# Reading a minibinder's interface with NPC2

NPC intracellular cholesterol transporter 2 (NPC2) is a small, soluble protein that helps move cholesterol out of lysosomes.

The target sequence: MRVLASTFLLLAFVAAAARAEPVQFKDCGSAVGVVKEVNVSPCPSQPCELHKGQSYSVNVTFTSNTESHSSTAEVYGILMGAEIPFHIPESDGCKSGISCPIQKDRIYSYLNKLPVKSIYPSIKLLVEWKLLDDQRKIIFCWRIPLQIKG

The starting binder, a helical miniprotein of 67 residues: SLSEEELQEEMLKFFAFAVKRIAKKQGEKNIEKVIRKLLKDNPEIKGFLPKYSEEEIVEILKKLANQ

Modelled complex:
Amino acid sequence: MRVLASTFLLLAFVAAAARAEPVQFKDCGSAVGVVKEVNVSPCPSQPCELHKGQSYSVNVTFTSNTESHSSTAEVYGILMGAEIPFHIPESDGCKSGISCPIQKDRIYSYLNKLPVKSIYPSIKLLVEWKLLDDQRKIIFCWRIPLQIKG
Amino acid sequence: SLSEEELQEEMLKFFAFAVKRIAKKQGEKNIEKVIRKLLKDNPEIKGFLPKYSEEEIVEILKKLANQ
């Protein structure tokens, strides 16, 4: 009797340098696109510490698997499994660095800001960022943990 | 710009909204149970609401979440 021990050790290639590196993220249902890289600035180390009254730059590199005339971004804080809507200054992805119409099998950069309002609680949560196509299918969905400070 | 007191009131409104969404997501009818778990899992919340005791926080959130 043999136990199948095909365990692949997760080779986590983690850059140990304290420089502006892409953040580690988790996919949350990207259906018609693939996230390549997420950059949040400033975020010298994870979990990103976001100070109230500041705005943080967000740059998402992704490929699209769909054609779309439009794109809409939605941002949530995840707290005890519930999606709590968060404000962003521009919800139109086509005004956020994406040259619309979106073409299939192309690489795009999504650029926006995450303002941290003073009314937000200074707690740990996941931020969830979705970009939706013109049929409201999810082009990308990613989550990162963050700590609101202030 | 909000005063410290107004900021705490706005934070309570935010948490009440969150509690409603959490309760709905979990299928939990006992709002107080959700509130107390939120406070237990996030003990720093009380520190942002220094005007209020824990029991005051619970009662205010129950009232707001039932609106």

The site centres on two stretches of the target, L79 to F86 and S118 to K124, each part strand and part loop. Target K52 and Q147 to K149 lie alongside. The binder's first helix spans both stretches, its second meets target L79 and M80, and its third rests by target S122 and I123.

Every structure and outcome here comes from comparing computed models, and none is measured. Each variant is judged against the baseline, the best design up to that point.

## A18->Y

Should we consider the A18->Y variant a downgrade from the starting design? Yes, a predicted downgrade. Binder A18, in the first helix, lies against target I84. With tyrosine there, the binder can no longer be placed reliably, so we have no new contacts to read. A large ring plausibly crowds a spot where the helix runs close to the target.

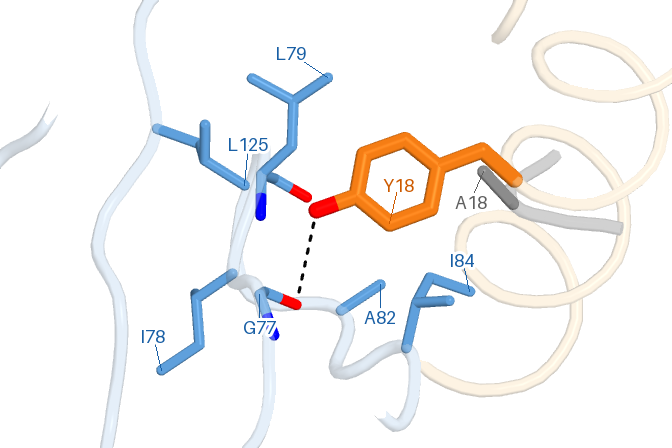
A18->Y near target L79, A82 and I84, with the old side chain gray, the new one orange and the target's residues blue. In every panel, a dashed line is a polar contact in that particular model; a bond that most other predictions lack is treated as absent in the text.

## E44->D

Is the E44->D variant an improvement over the baseline? No, it is predicted to be on par. Binder E44, in the third helix, rests against target I123. Aspartate keeps the charge but is one carbon shorter, and it only grazes target S122. The contact it gives up seems to be worth little.

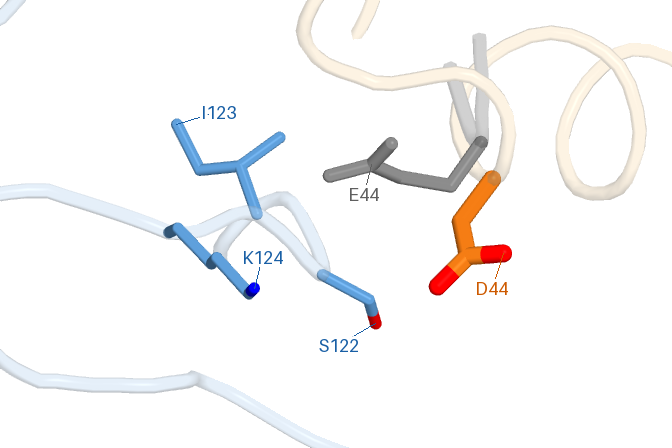
E44->D beside target S122, I123 and K124.

## F15->L

If we introduce F15->L, should we expect the binder to improve? Yes, a large improvement is expected. Both side chains reach from the first helix to target P121, so look at the neighbours. Binder M11 now meets P121 too, binder F14 reaches target Y120, and binder Q26 hydrogen-bonds to the backbone of target M80, while binder E44 leaves target I123. The smaller leucine may let the whole helix settle more snugly. L15 joins the baseline.

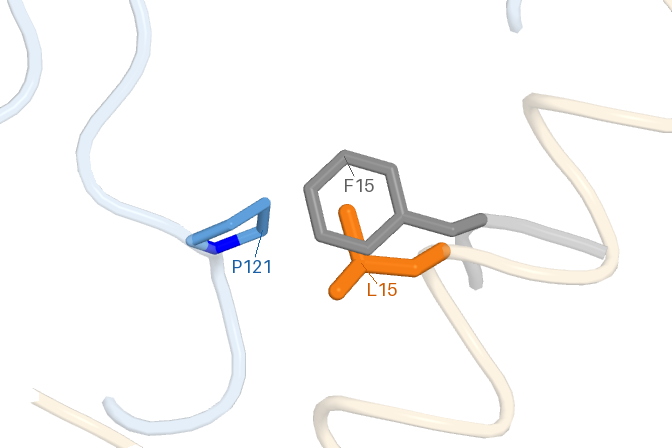
F15->L next to target P121.

## I45->Y

Does the I45->Y variant count as a downgrade from this baseline? Yes, it is modelled as one. Tyrosine keeps the contact that isoleucine makes from the third helix to target I123, but the first helix rearranges its contacts. Binder F14 trades target F86 and Y120 for I123, binder L7 leaves target S118, and binder L2 picks up target I119. The extra bulk may push the binder into a poorer seat.

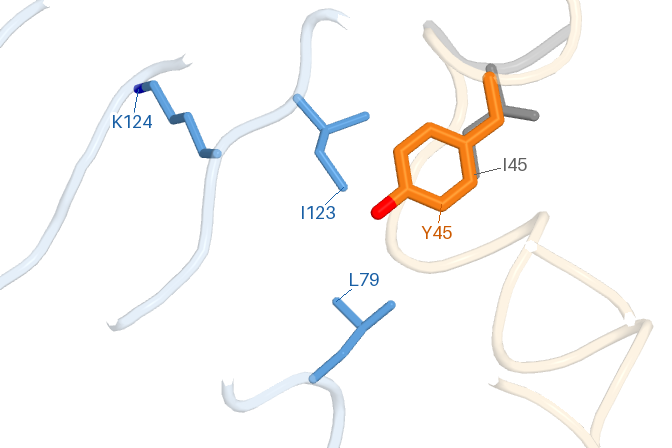
I45->Y near target L79, I123 and K124, with the old binder laid onto the new pose.

## V34->A

Does the V34->A variant improve on the baseline? No, the prediction is a long step backward. Binder V34, in the second helix, only brushes target M80, yet the alanine variant has no dependable placement on the target. So faint a contact does not explain the loss. Valine may instead support the packing between the binder's own helices.

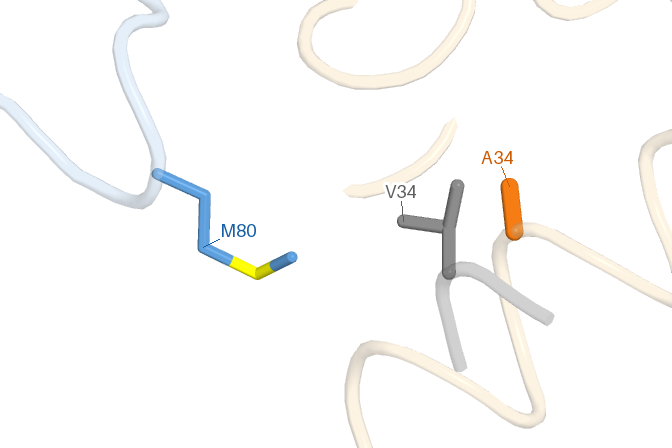
V34->A near target M80.

## I22->A

Suppose we make I22->A: should the binder get better? No, expect a decline. From the first helix, binder I22 covers target L79, M80 and A82, whereas alanine reaches only M80. Binder V34 moves against M80, but binder R21, K25 and K37 lose their packing with target P85, A82 and M80, respectively. This nonpolar patch appears to need more than a methyl group to cover it.

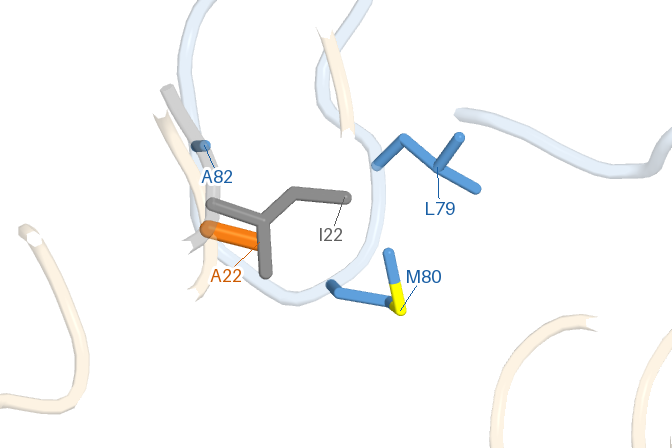
I22->A facing target L79, M80 and A82.

## E44->W

Should the E44->W variant be called a downgrade? Yes, a severe one in the prediction. In the current baseline, binder E44 forms a salt bridge with target K149. Tryptophan cannot make that pairing, and the model no longer gives a trustworthy arrangement of the complex. Since the shorter aspartate is tolerated in the starting design without such a bridge, the ring's bulk is a reasonable suspect.

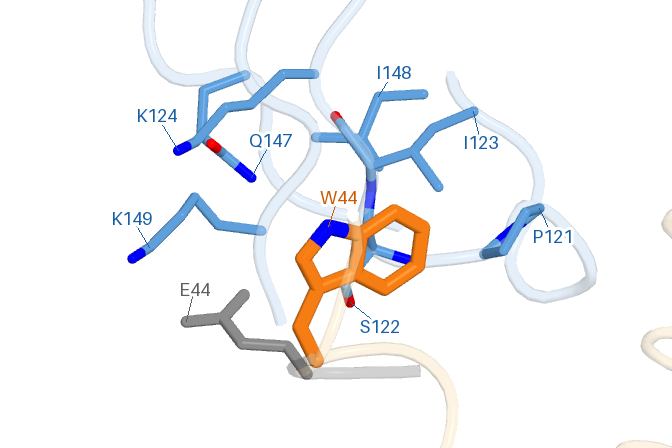
E44->W laid onto the earlier design's pose, near target S122, I123, K124 and K149.

## M11->F

Is the M11->F variant better than the baseline at binding the target? No, it is predicted to be much worse. Binder M11, in the first helix, leans on target P121, and with phenylalanine the binder's position becomes uncertain. Both side chains are hydrophobic, but methionine can bend around a neighbour, and a rigid ring probably cannot fit the same space.

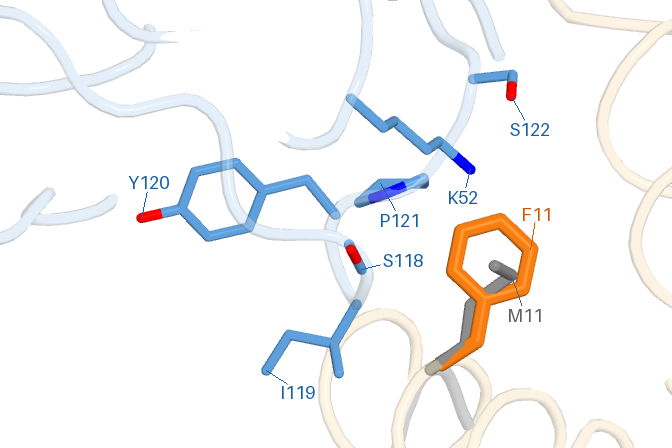
M11->F beside target I119, Y120 and P121.

## F14->W

If we introduce F14->W, should we expect a gain? Yes, an improvement is expected. Binder F14, in the first helix, already touches target I84, F86, Y120 and P121. Tryptophan keeps them all and extends to target L79 and I123. Its broader ring seems to fill more of the hydrophobic surface where the two stretches of the site meet. W14 is carried forward with L15.

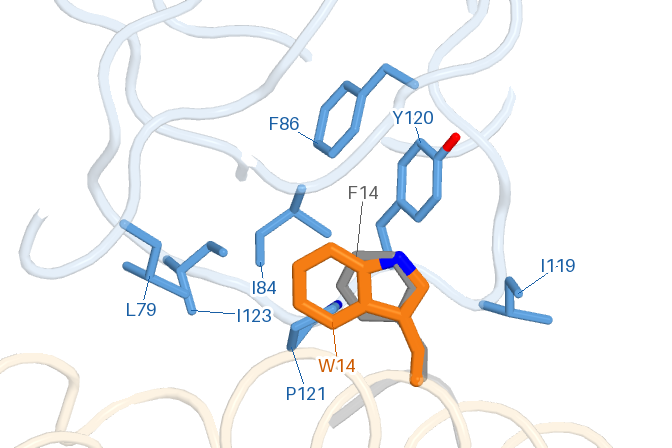
F14->W among target L79, I84, F86, Y120, P121 and I123.

## F48->D

Is the F48->D variant a downgrade from the baseline? No, it is a large predicted upgrade. Binder F48, in the third helix, lies against target S122 and G150. Aspartate forms a salt bridge with target K52 and hydrogen-bonds to both the side chain and the backbone of target S122. This corner offers a positive charge and hydrogen-bond donors, which likely suit a carboxylate much better than a nonpolar ring. The baseline now carries W14, L15 and D48.

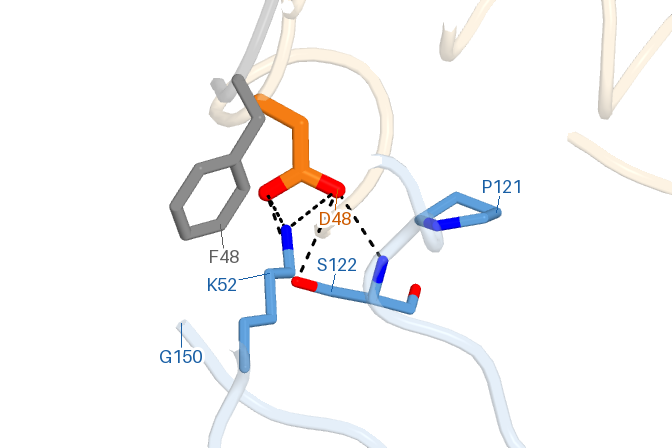
F48->D near target K52, S122 and G150.

## I45->V

Is the I45->V variant an improvement? No, it is modelled as level with the baseline. Binder I45 sits against target I123, while valine, a carbon smaller, only skims target P121, S122 and I123. Taken with the tyrosine variant, this suggests that the position accepts a little trimming more readily than added bulk. I45 stays.

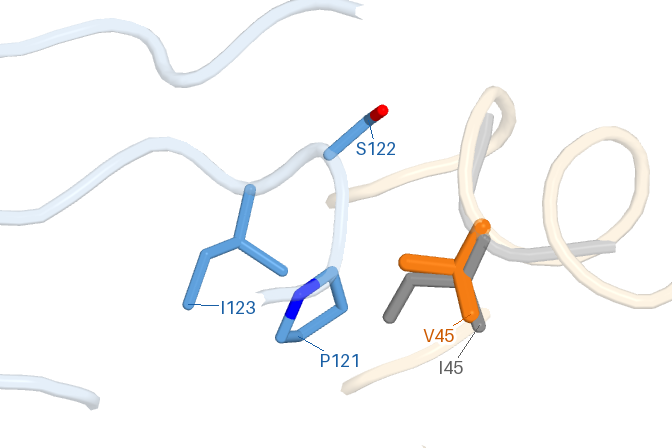
I45->V beside target P121, S122 and I123.

## Q26->H

With Q26->H in place, should the binder improve? No, expect no meaningful change. Binder Q26, in the first helix, hydrogen-bonds to the backbone of target M80, and histidine does the same. Either polar side chain appears able to do the job, and the baseline keeps glutamine.

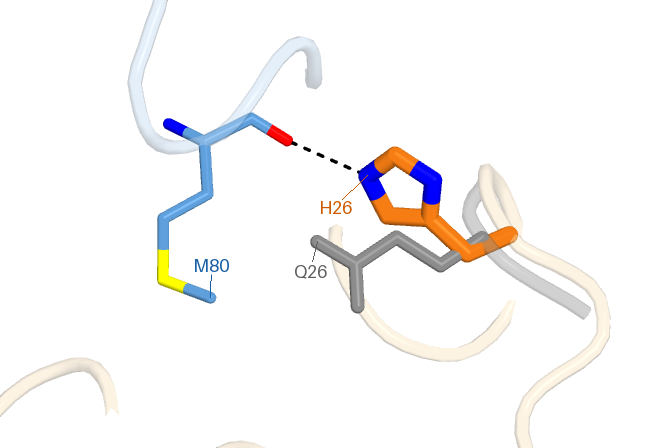
Q26->H next to target M80.

## L7->K

Should we regard the L7->K variant as a downgrade? No, the prediction is essentially a lateral move. Binder L7, early in the first helix, touches target S118, and lysine touches both S118 and I119. At this edge of the site, lysine can probably pack with its carbon chain while leaving its charge in water. The edit is not kept.

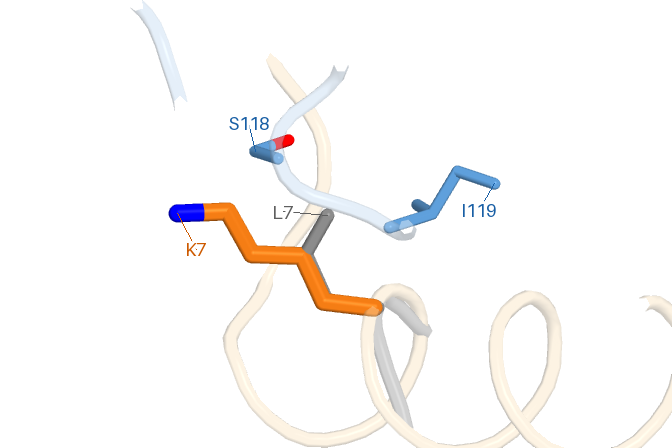
L7->K beside target S118 and I119.

## E44->L

Does the E44->L variant bind better than the baseline? No, it is predicted to do about as well. Leucine gives up the salt bridge to target K149 and rests against target S122 instead. The bridge therefore looks dispensable, which strengthens the inference that tryptophan's trouble here is its size. Binder E44 remains.

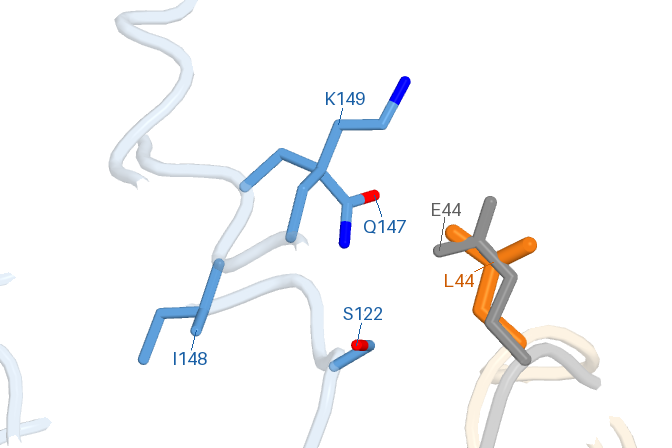
E44->L near target S122, Q147, I148 and K149.

## A18->Y alongside W14, L15 and D48

If we introduce A18->Y into the present baseline, should we expect an improvement? No, expect a decline. This time there are contacts to read. Tyrosine keeps alanine's contact with target I84, adds target L79 and hydrogen-bonds to the backbone of target G77. Meanwhile binder W14 loses target L79 and I123, and binder M11 loses target I119. The ring appears to gain its contacts at the expense of more useful ones made by its neighbours.

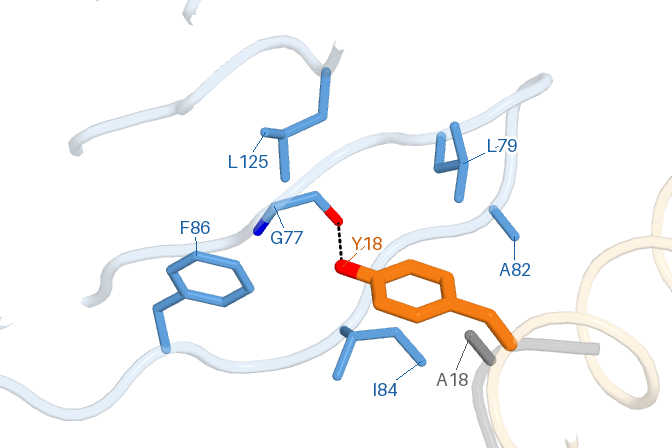
A18->Y among target G77, L79, I84 and F86.

## E10->D

Would the E10->D variant be a downgrade? No, it is computed to be a sideways step. Binder E10, in the first helix, lies against target I119, and aspartate preserves both the contact and the charge. The acid's exact length seems unimportant, and the baseline is unchanged.

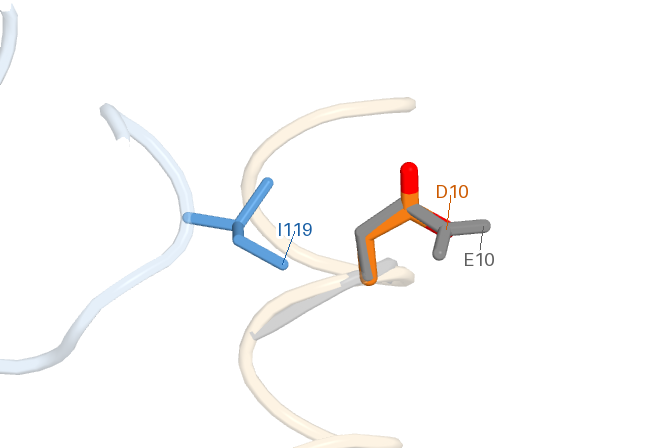
E10->D next to target I119.

## L7->I

Is the L7->I variant an advance on the baseline? No, the two are on par in the prediction. Like lysine, isoleucine keeps leucine's contact with target S118 and adds target I119. Such different side chains faring alike suggests a permissive position, and binder L7 stays.

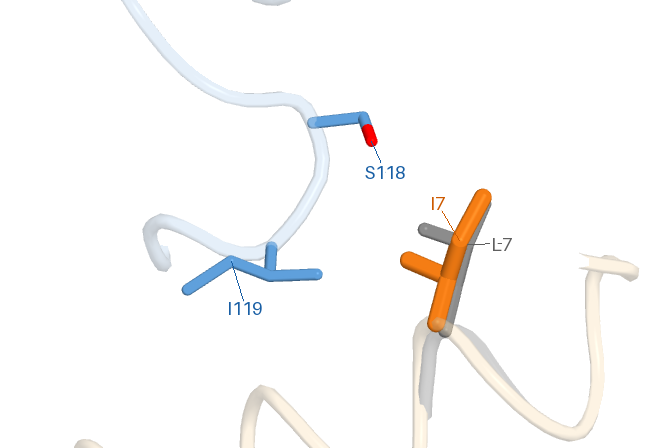
L7->I beside target S118 and I119.

## K37->R

Should we expect K37->R to help? No, expect little difference. Binder K37, in the second helix, lies along target M80, as does arginine. Both have a long carbon chain with a positive tip, and the chain is presumably what methionine responds to. The baseline retains lysine.

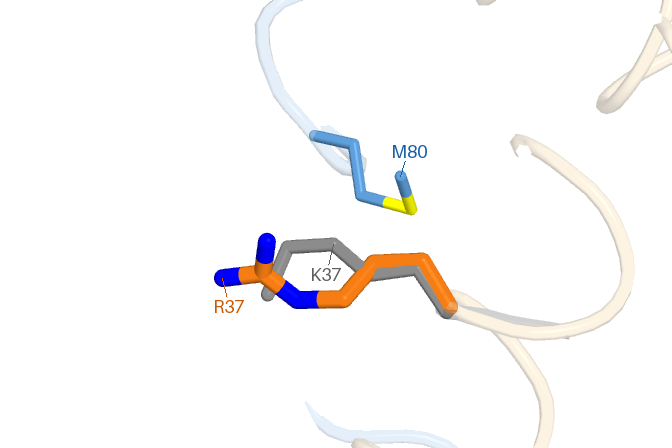
K37->R against target M80.

## L38->R

Should the L38->R variant be considered a downgrade? Yes, a large predicted downgrade. From the second helix, binder L38 covers target L79 and M80, while arginine keeps only M80. Binder R21 also comes away from target P85, and binder Q26 loses its hydrogen bond to the M80 backbone. A charge is probably costly in this nonpolar spot, and accommodating it may disturb the first helix.

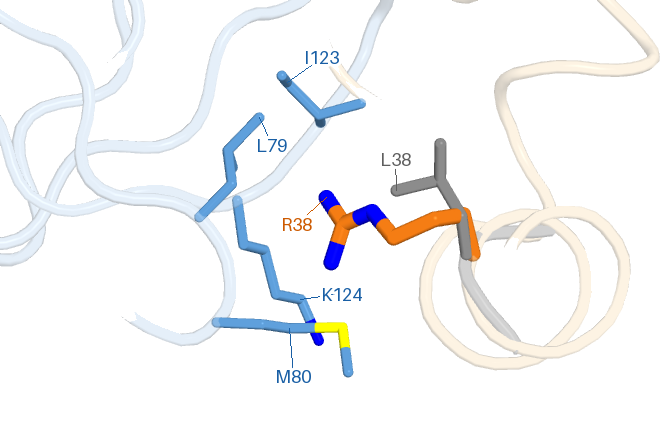
L38->R near target L79, M80, I123 and K124.

## What the predictions favor

The best design carries F14->W, F15->L and F48->D. It is predicted to be far better than the start, and its interface is modelled with confidence.

Its sequence: SLSEEELQEEMLKWLAFAVKRIAKKQGEKNIEKVIRKLLKDNPEIKGDLPKYSEEEIVEILKKLANQ

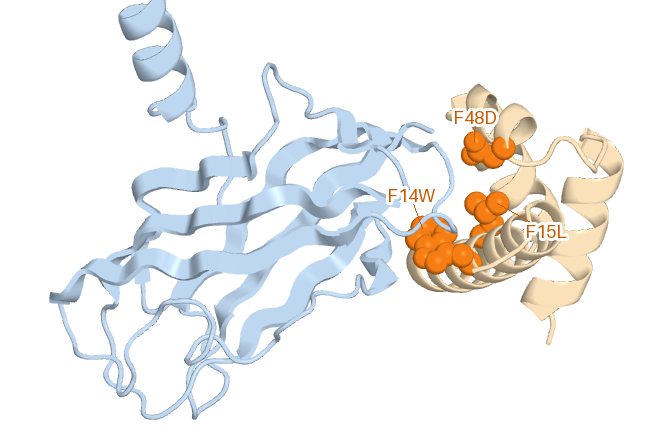
The whole final complex, with the target pale blue, the binder pale orange and the side chains that differ from the start as orange spheres.

The predictions favor a closely fitted hydrophobic centre. Binder position 14 does best with a broad aromatic ring spanning target L79, I84, F86, Y120, P121 and I123. Around target P121, the binder's L15 and flexible M11 are each preferred to phenylalanine. Binder A18 is better left small against target I84, while binder I22 and L38 supply substantial aliphatic side chains over target L79 and M80. Binder V34 is worth keeping too, perhaps for the fold.

Toward the edges, they favor polar groups with matching partners. The clearest case is aspartate at binder position 48, facing target K52 and S122. At binder position 26, glutamine or histidine can bond to the backbone of target M80. Binder positions 7, 10, 37, 44 and 45 accept some substitutions without predicted gain.

The edits to avoid in the binder are large rings at 11, 18, 44 and 45, truncation to alanine at 22 and 34, and arginine at 38. Judge each side chain by what happens to its neighbours as well as by what it touches.